Side-chain swaps in a nanobody against an Oceanospirillales STAS domain-containing protein

A site assembled from loops, short stretches of strand and parts of helices presents a binder with mixed chemistry. Hydrophobic side chains lie beside amides and exposed backbone, so covering the former risks stripping water from the latter without replacing their hydrogen bonds. Here a nanobody (VHH) meets such a site on a STAS domain-containing protein from Oceanospirillales. All structures and binding outcomes are computed, and none has been measured.

Target sequence: MNTVEVTAPGKIALKGAVDVDTAAELEVAGMALIDSQVSPLWEVDLSAVTRADSAALALLLSWMRDAGNKQIGLTFTGFPDELMALAGVCGVDSLLPMA

Starting binder sequence: QVQLQESGGGLVQAGGSLRLSCAASGTISGDNNMGWYRQAPGKEREFVATINQGGSTKYADSVKGRFTISRDNAKNTVYLQMNSLKPEDTAVYYCAVIILGIYPEQYWGQGTQVTVSS

Structure prediction before any mutation:
């Protein structure tokens, strides 16, 4: 099971498995939540992500692109060790804003 | 730390104009967005306009064609020219600066009141 939901003003949480089968729906859902409240900077909490592959990284980068096109900033928190390691192997860890 | 000071608010008749300014003090290094937001009594904060460092702008539909955002990067100042003001534009207007990069931060001004009378 996977979801994205608003947990506090300007904060969304991504939960569950994020992979090639779920990432596109999660991308759309996350941007809809970001559009539902006015905040120039959103925090994306990843601490409840239970499984992630390279599609998860693509999701985070797609969110950055889509928010950036709306001139909305993002920051990411709570990286699971697995996802942080994958970001390092893929050479994108320096591209992800972290709190 | 960045501190923001809005100015230019006031009372104006419908159809009139006001120009808001927001000067940022302190060091702003790196990529950033500057913007204007507003909040009327009893309502949620509303997006008005934003401008990135390169000058690209976005506007809320309710203000398109009437409001113009601009910035002076040398003075770290953002402006909002508000023309054809309507009573529904009455609100406290806040400026914001969002520092981008790997450690994003946001800064907000104290707000300036704009009141548009019939």
């Amino acid at each position: 099971m996977n979801t994205v939901e608003v947990t506090a003003p300007g904060k969304i949480a991504l939960k569950g498995a994020v992979d090639v089968d779920t990432a596109a729906e999660l991308e759309v859902a996350g941007m809809a939540l970001i559009d539902s409240q006015v905040s120039p900077l959103w925090e994306v909490d990843l601490s409840a992500v239970t499984r992630a592959d390279s599609a998860a990284l693509a999701l985070l980068l797609s969110w950055m692109r889509d928010a950036g096109n709306k001139q909305i900033g993002l920051t990411f928190t709570g990286f699971p060790d697995e996802l942080m390691a994958l970001a390092g192997v893929c050479g994108v860890d320096s591209l992800l804003p972290m709190a | 730390q960045v501190q923001l000071q809005e100015s230019g608010g006031g009372l104006v008749q419908a159809g009139g104009s006001l120009r808001l300014s927001c000067a940022a003090s302190g060091t702003i290094s790196g990529d950033n967005n500057m913007g204007w937001y507003r909040q009327a009594p009893g309502k949620e904060r509303e997006f008005v306009a934003t401008i990135n460092q390169g000058g690209s702008t976005k506007y809320a539909d309710s203000v398109k064609g009437r409001f113009t955002i601009s910035r002076d990067n040398a003075k770290n100042t953002v402006y909002l020219q508000m023309n054809s003001l309507k009573p529904e534009d009455t609100a406290v207007y806040y400026c914001a600066v969002i520092i981008l990069g790997i450690y994003p931060e946001q800064y907000w001004g104290q707000g300036t009141q704009v009141t548009v009378s019939s």

Numbering is sequential along each chain and follows no antibody scheme. Every swap is in the binder, and each variant is built from and compared with the current lead, initially the starting design.

In the starting model, binder N33 in CDR1 and T50, I51, N52, S56 and K58 in CDR2 gather around target Q71. Binder framework residues Y37, R45, F47 and W108 meet target V38 and P40, while CDR3 extends across target P40, L41, T75, P97 and M98.

T50L, compared with the current lead, produces much looser predicted binding. Binder T50 in CDR2 both touches and hydrogen-bonds to target Q71. Leucine removes the hydroxyl and adds bulk, either of which may be unwelcome beside that glutamine. The variant cannot be placed reliably on the target, so its contacts are unknown.

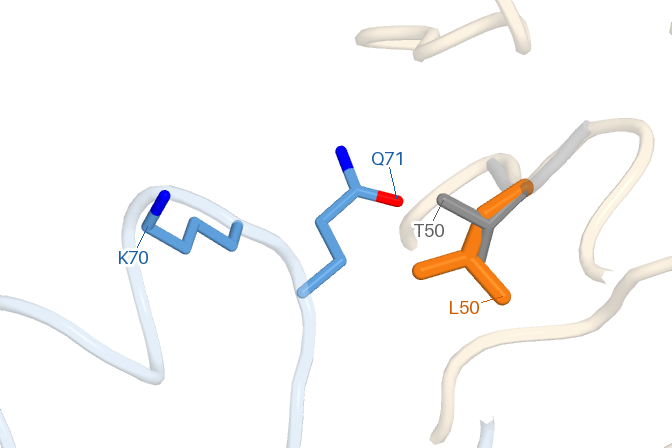
T50L overlaid on the earlier design's pose, with the old side chain in gray, the new one in orange and target K70 and Q71 in blue. Here and below, any dashes link polar atoms that lie close in one sampled model; the text counts only contacts that most of the models share.

For Y103F/Q106G, the computed call is far worse. In CDR3, binder Y103 only grazes target M98, whereas binder Q106 rests against target L41. The swaps remove the tyrosine hydroxyl and the entire glutamine side chain, and no dependable complex emerges. Lost packing and a more flexible loop are plausible causes, but the two effects cannot be separated.

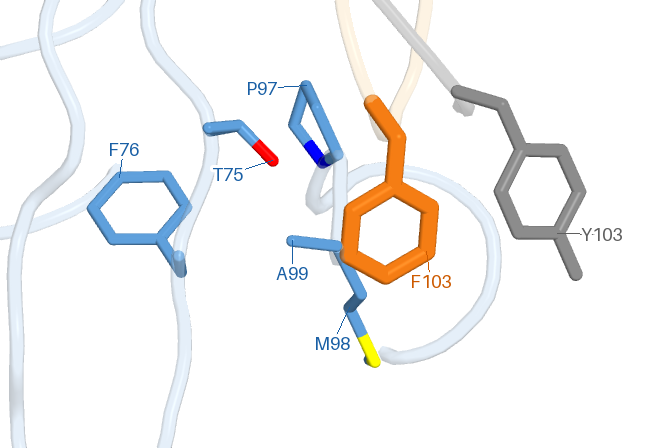
Y103F overlaid on the earlier design's pose, near target T75, P97 and M98.

The predicted outcome of Q106Y is a loss of binding to the target. A rigid aromatic ring replaces the flexible glutamine that lies against target L41, and the binding geometry becomes uncertain. Tyrosine can pack well against leucine in general, so its size or shape may be the difficulty here. The starting design remains the current lead.

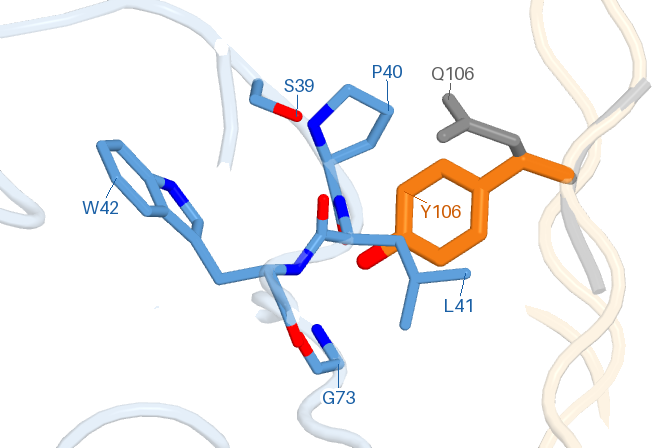
Q106Y overlaid on the earlier design's pose, near target P40, L41 and W42.

N52I/G101A/P104G gives much looser modelled binding than the current lead. Before the swaps, binder N52 contacts target Q71 through packing and a backbone hydrogen bond, binder G101 skims target P97, and binder P104 sits against target L41, T75 and P97. The variant has no trustworthy placement. It may disturb both ends of the interface, by putting a hydrophobe beside the glutamine and removing a ring that stiffens CDR3.

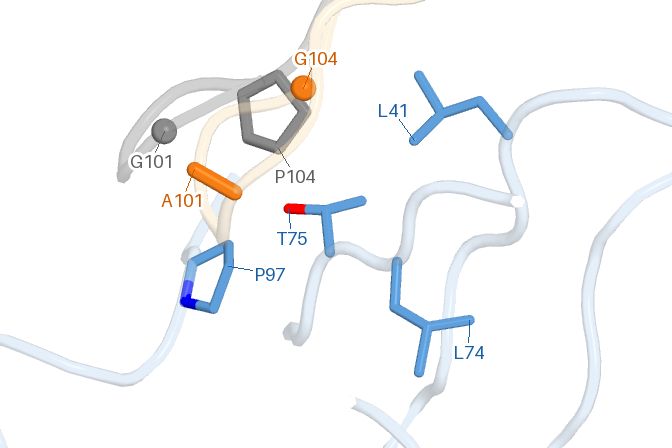
P104G and G101A overlaid on the earlier design's pose, with target L41, L74, T75 and P97.

For Y103H, the prediction is better binding. Where tyrosine makes only marginal contact with target M98, histidine forms a hydrogen bond to that residue's backbone. The smaller ring probably brings a polar nitrogen to a distance that the tyrosine hydroxyl cannot match. This variant becomes the current lead.

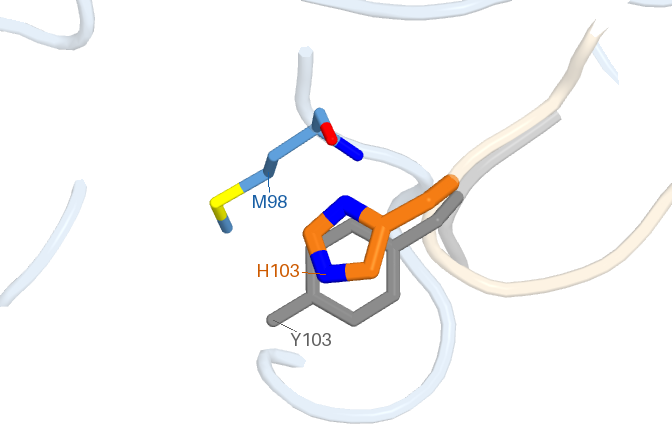
Y103H beside target M98.

The expected outcome of T50A/N52Q is a large loss of binding. Both original CDR2 residues pack against and hydrogen-bond to target Q71. Alanine drops the threonine hydroxyl, while glutamine keeps the asparagine amide but moves it outward by one carbon. The new contacts cannot be assigned with confidence, although the result suggests that spacing or polarity around target Q71 matters.

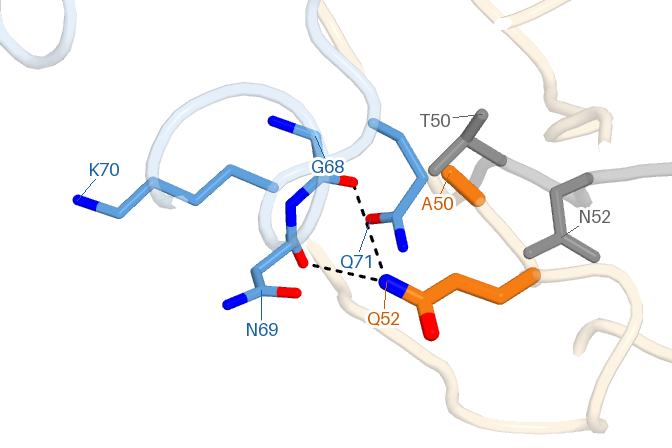
N52Q and T50A with target N69, K70 and Q71.

K58M/I98V/I102Q, set against the current lead, produces tighter predicted binding. In that lead, binder K58 hydrogen-bonds to the backbone of target N69 and touches target Q71. Methionine gives up the bond and lies along target K70 and Q71, perhaps benefiting from the removal of a positive charge near a lysine. In CDR3, V98 keeps the contact with target P40 and also meets L41 in this model, while binder Q102 preserves the backbone-to-backbone hydrogen bond with target M98. All three swaps are carried forward, with their individual contributions unresolved.

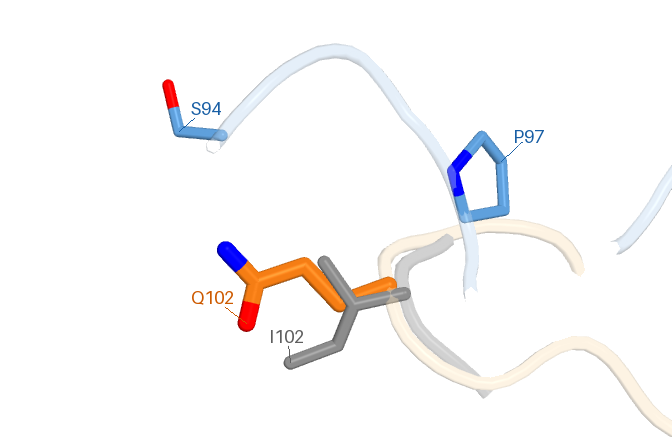
I102Q with target S94 and P97.

For N33F/Q106L, the computed call is better. Binder position 33 trades a hydrogen bond to the backbone of target Q71 for aromatic packing against target P40, Q71 and I72. Binder L106 covers target P40 as well as L41. Hydrogen bonds from binder T50 and I51 to target Q71 also disappear, so the added nonpolar burial apparently outweighs the polar losses. Leucine may suit position 106 better than tyrosine does, but it is not tested alone. Both swaps join the current lead.

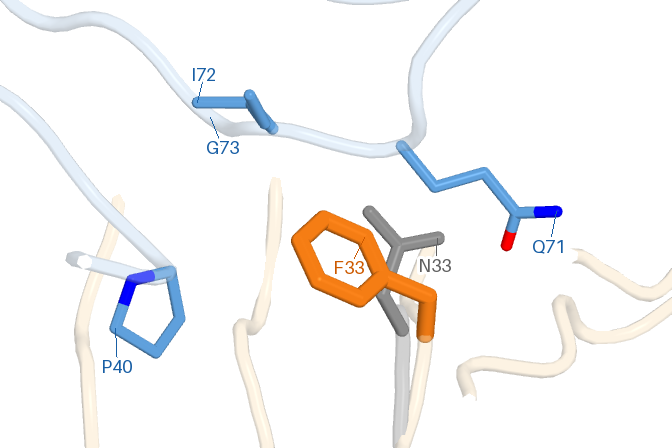
N33F with target P40, Q71, I72 and G73.

The modelled outcome of A96V/Q102Y is a large loss of binding. At the base of CDR3, valine turns a glancing contact with target P40 into packing. In the current lead, binder Q102 hydrogen-bonds to the backbones of target S94 and M98, and tyrosine keeps these bonds while also pressing against S94. Elsewhere, binder F47 loses target V38. The local contacts do not explain the decline, though the larger side chains may displace the framework.

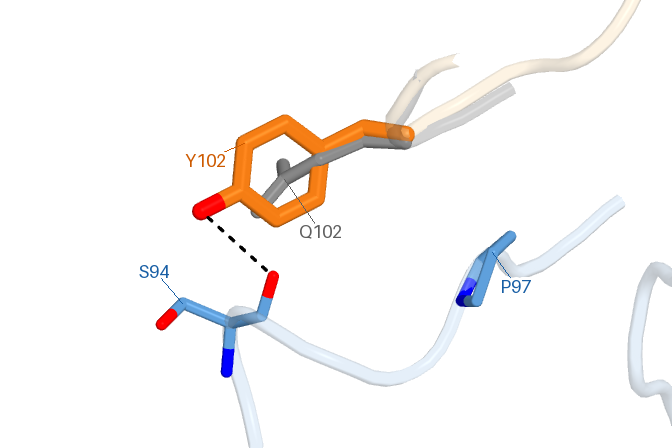
Q102Y with target S94 and P97.

F33K/N52D/Q102I is predicted to bind far more loosely than the current lead. Lysine replaces the ring that covers target P40, Q71 and I72, aspartate puts a charge beside target Q71, and isoleucine offers no side-chain hydrogen bond to target S94. The modelling yields no convincing arrangement of the pair. The cost of burying charges against a neutral patch is one possible reason.

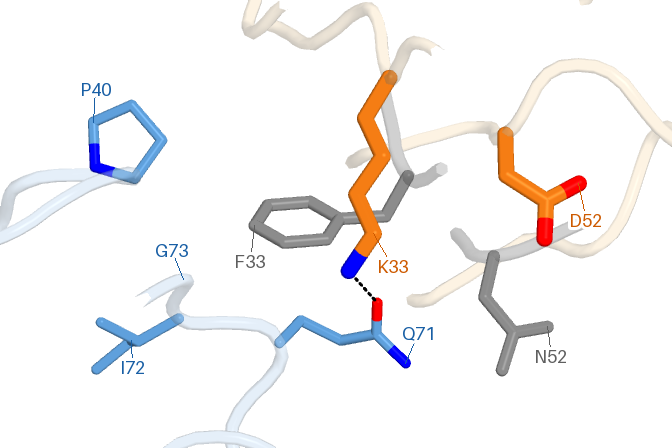
F33K and N52D with target P40, Q71 and I72.

For I51L/P104L, the predicted verdict is far worse. Binder position 51 hardly reaches target Q71 with either side chain. Binder L104 retains target L41 and P97 but exchanges T75 for G73 and L74, and binder T50 regains its hydrogen bond to target Q71. These additions do not compensate, possibly because the proline is needed to hold the shape of CDR3.

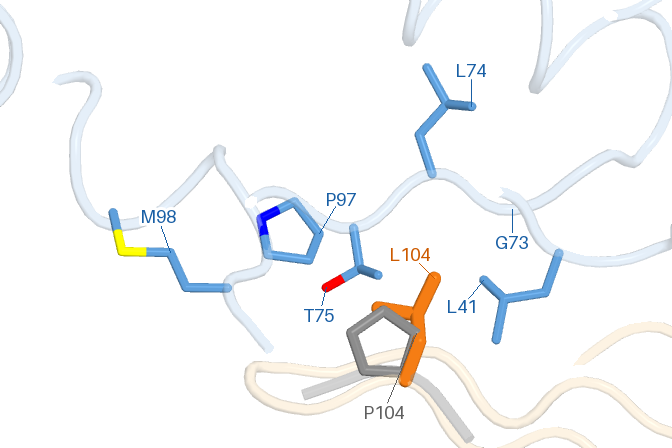
P104L with target L41, G73, L74, T75 and P97.

The computed outcome of I51T/G101I/E105D is a steep loss of binding. Binder T50 and the backbone of T51 form hydrogen bonds to target Q71, while binder positions 101 and 105 stay at the fringes of target P97 and L41, respectively. Meanwhile, packing is lost between binder F47 and target V38, and between binder N52 and target Q71. A shift in how the binder sits may be responsible, but no single swap can be blamed.

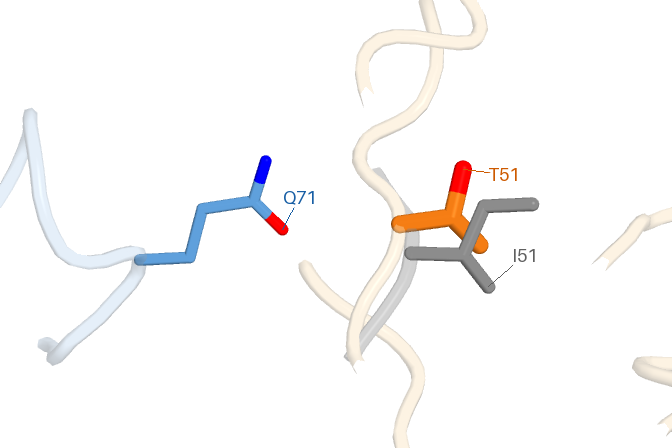
I51T beside target Q71.

V98F, compared with the current lead, produces much looser predicted binding. Binder V98 rests on target P40, which binder F33, Y37, L106 and W108 also contact. No reliable bound structure is obtained with phenylalanine. Both valine and isoleucine are accommodated here in other designs, which suggests that an aromatic ring overfills the space.

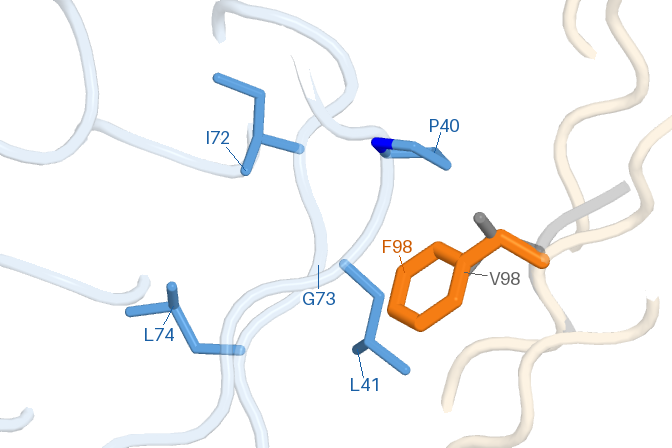
V98F with target P40, L41 and I72.

For P104V, the modelled call is far worse. Valine keeps the contacts with target L41 and P97 but loses T75. Because this swap is made alone, it shows that a hydrophobe of similar size does not substitute for the proline in these predictions. The ring probably matters through its fit against the target strand, its restraint of the binder backbone, or both.

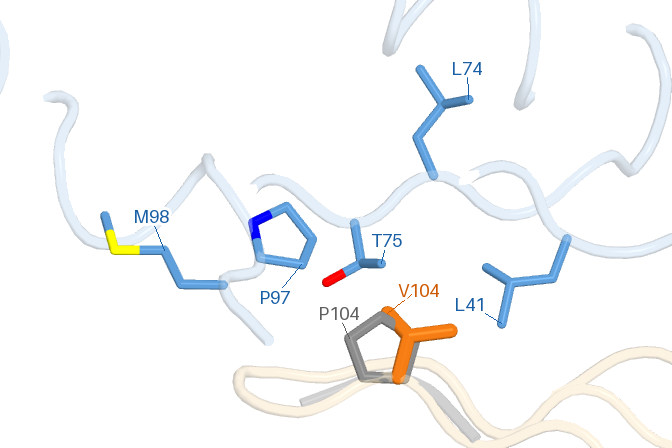
P104V with target L41, T75 and P97.

The predicted outcome of F33N/V98I/Q102I, which restores three starting residues, is a large loss of binding. Binder N33, T50 and I51 recover their hydrogen bonds to target Q71, but the aromatic packing at position 33 is gone. Binder I98 still touches target P40, and binder I102 keeps the backbone bond to target M98 while losing that to S94. Binder Y37 and F47 leave target V38, with F47 moving to target Q37, and binder M58 leaves target Q71. Again, the recovered hydrogen bonds seem a poor exchange for packing.

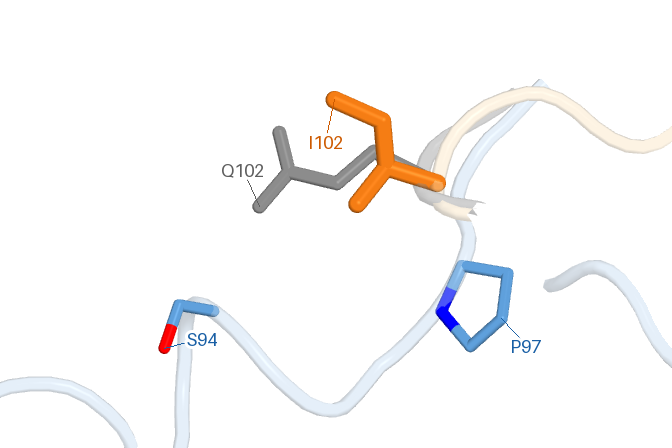
Q102I with target S94 and P97.

A96M/P104Y gives much looser computed binding than the current lead. Methionine packs against target P40, which alanine scarcely reaches, and tyrosine adds target G73 and L74 to the proline's contacts. Binder Y37 gains target S39, and binder F47 shifts from target V38 to Q37. However, binder F33 loses target P40, and the backbone bond between binder Q102 and target M98 breaks. The extra bulk appears to make local contacts at the expense of the wider fit.

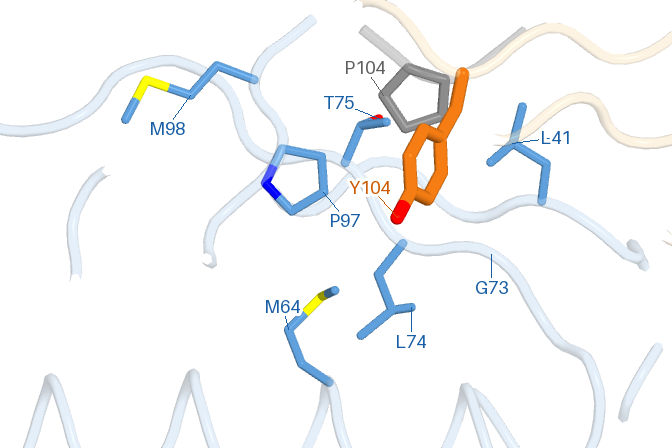
P104Y with target L41, G73, L74, T75 and P97.

The best design overall carries N33F/K58M/I98V/I102Q/Y103H/Q106L. It is predicted to bind far better than the starting design, and its interface is modelled with confidence.

Final binder sequence: QVQLQESGGGLVQAGGSLRLSCAASGTISGDNFMGWYRQAPGKEREFVATINQGGSTMYADSVKGRFTISRDNAKNTVYLQMNSLKPEDTAVYYCAVVILGQHPELYWGQGTQVTVSS

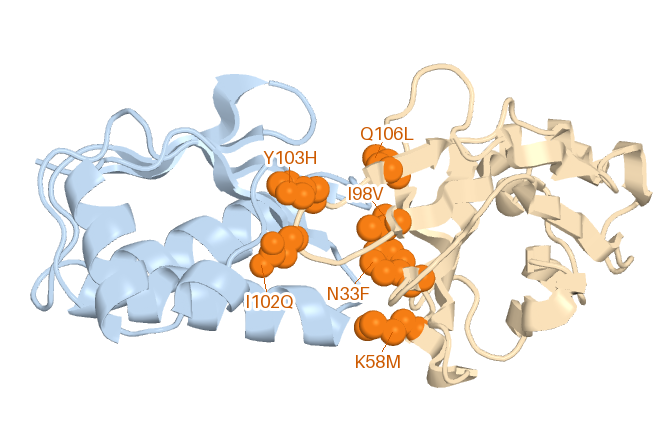
The final complex, with the target in pale blue, the binder in pale orange and side chains that differ from the start as orange spheres.

The predictions favor a fitted hydrophobic cover over target V38, P40 and L41, supplied by binder aromatics F33, Y37, F47 and W108 and the aliphatic V98 and L106. Around target Q71, they favor small, neutral polar residues at binder positions 50, 52 and 56, with M58 alongside. In CDR3, they favor proline at 104 against target L41, T75 and P97, and polar Q102 and H103 engaging the target backbone at S94 and M98. Of the retained swaps, only Y103H is supported in isolation.

The predictions disfavor leucine at binder position 50, aromatic rings at 98 or 106, and every tested replacement of P104. Charges at 33 and 52 and larger residues at 96 also fare poorly, although only combinations are examined. Above all, they favor keeping the whole interface seated, since added contacts and hydrogen bonds rescue none of the variants in which the binder framework slips off target V38.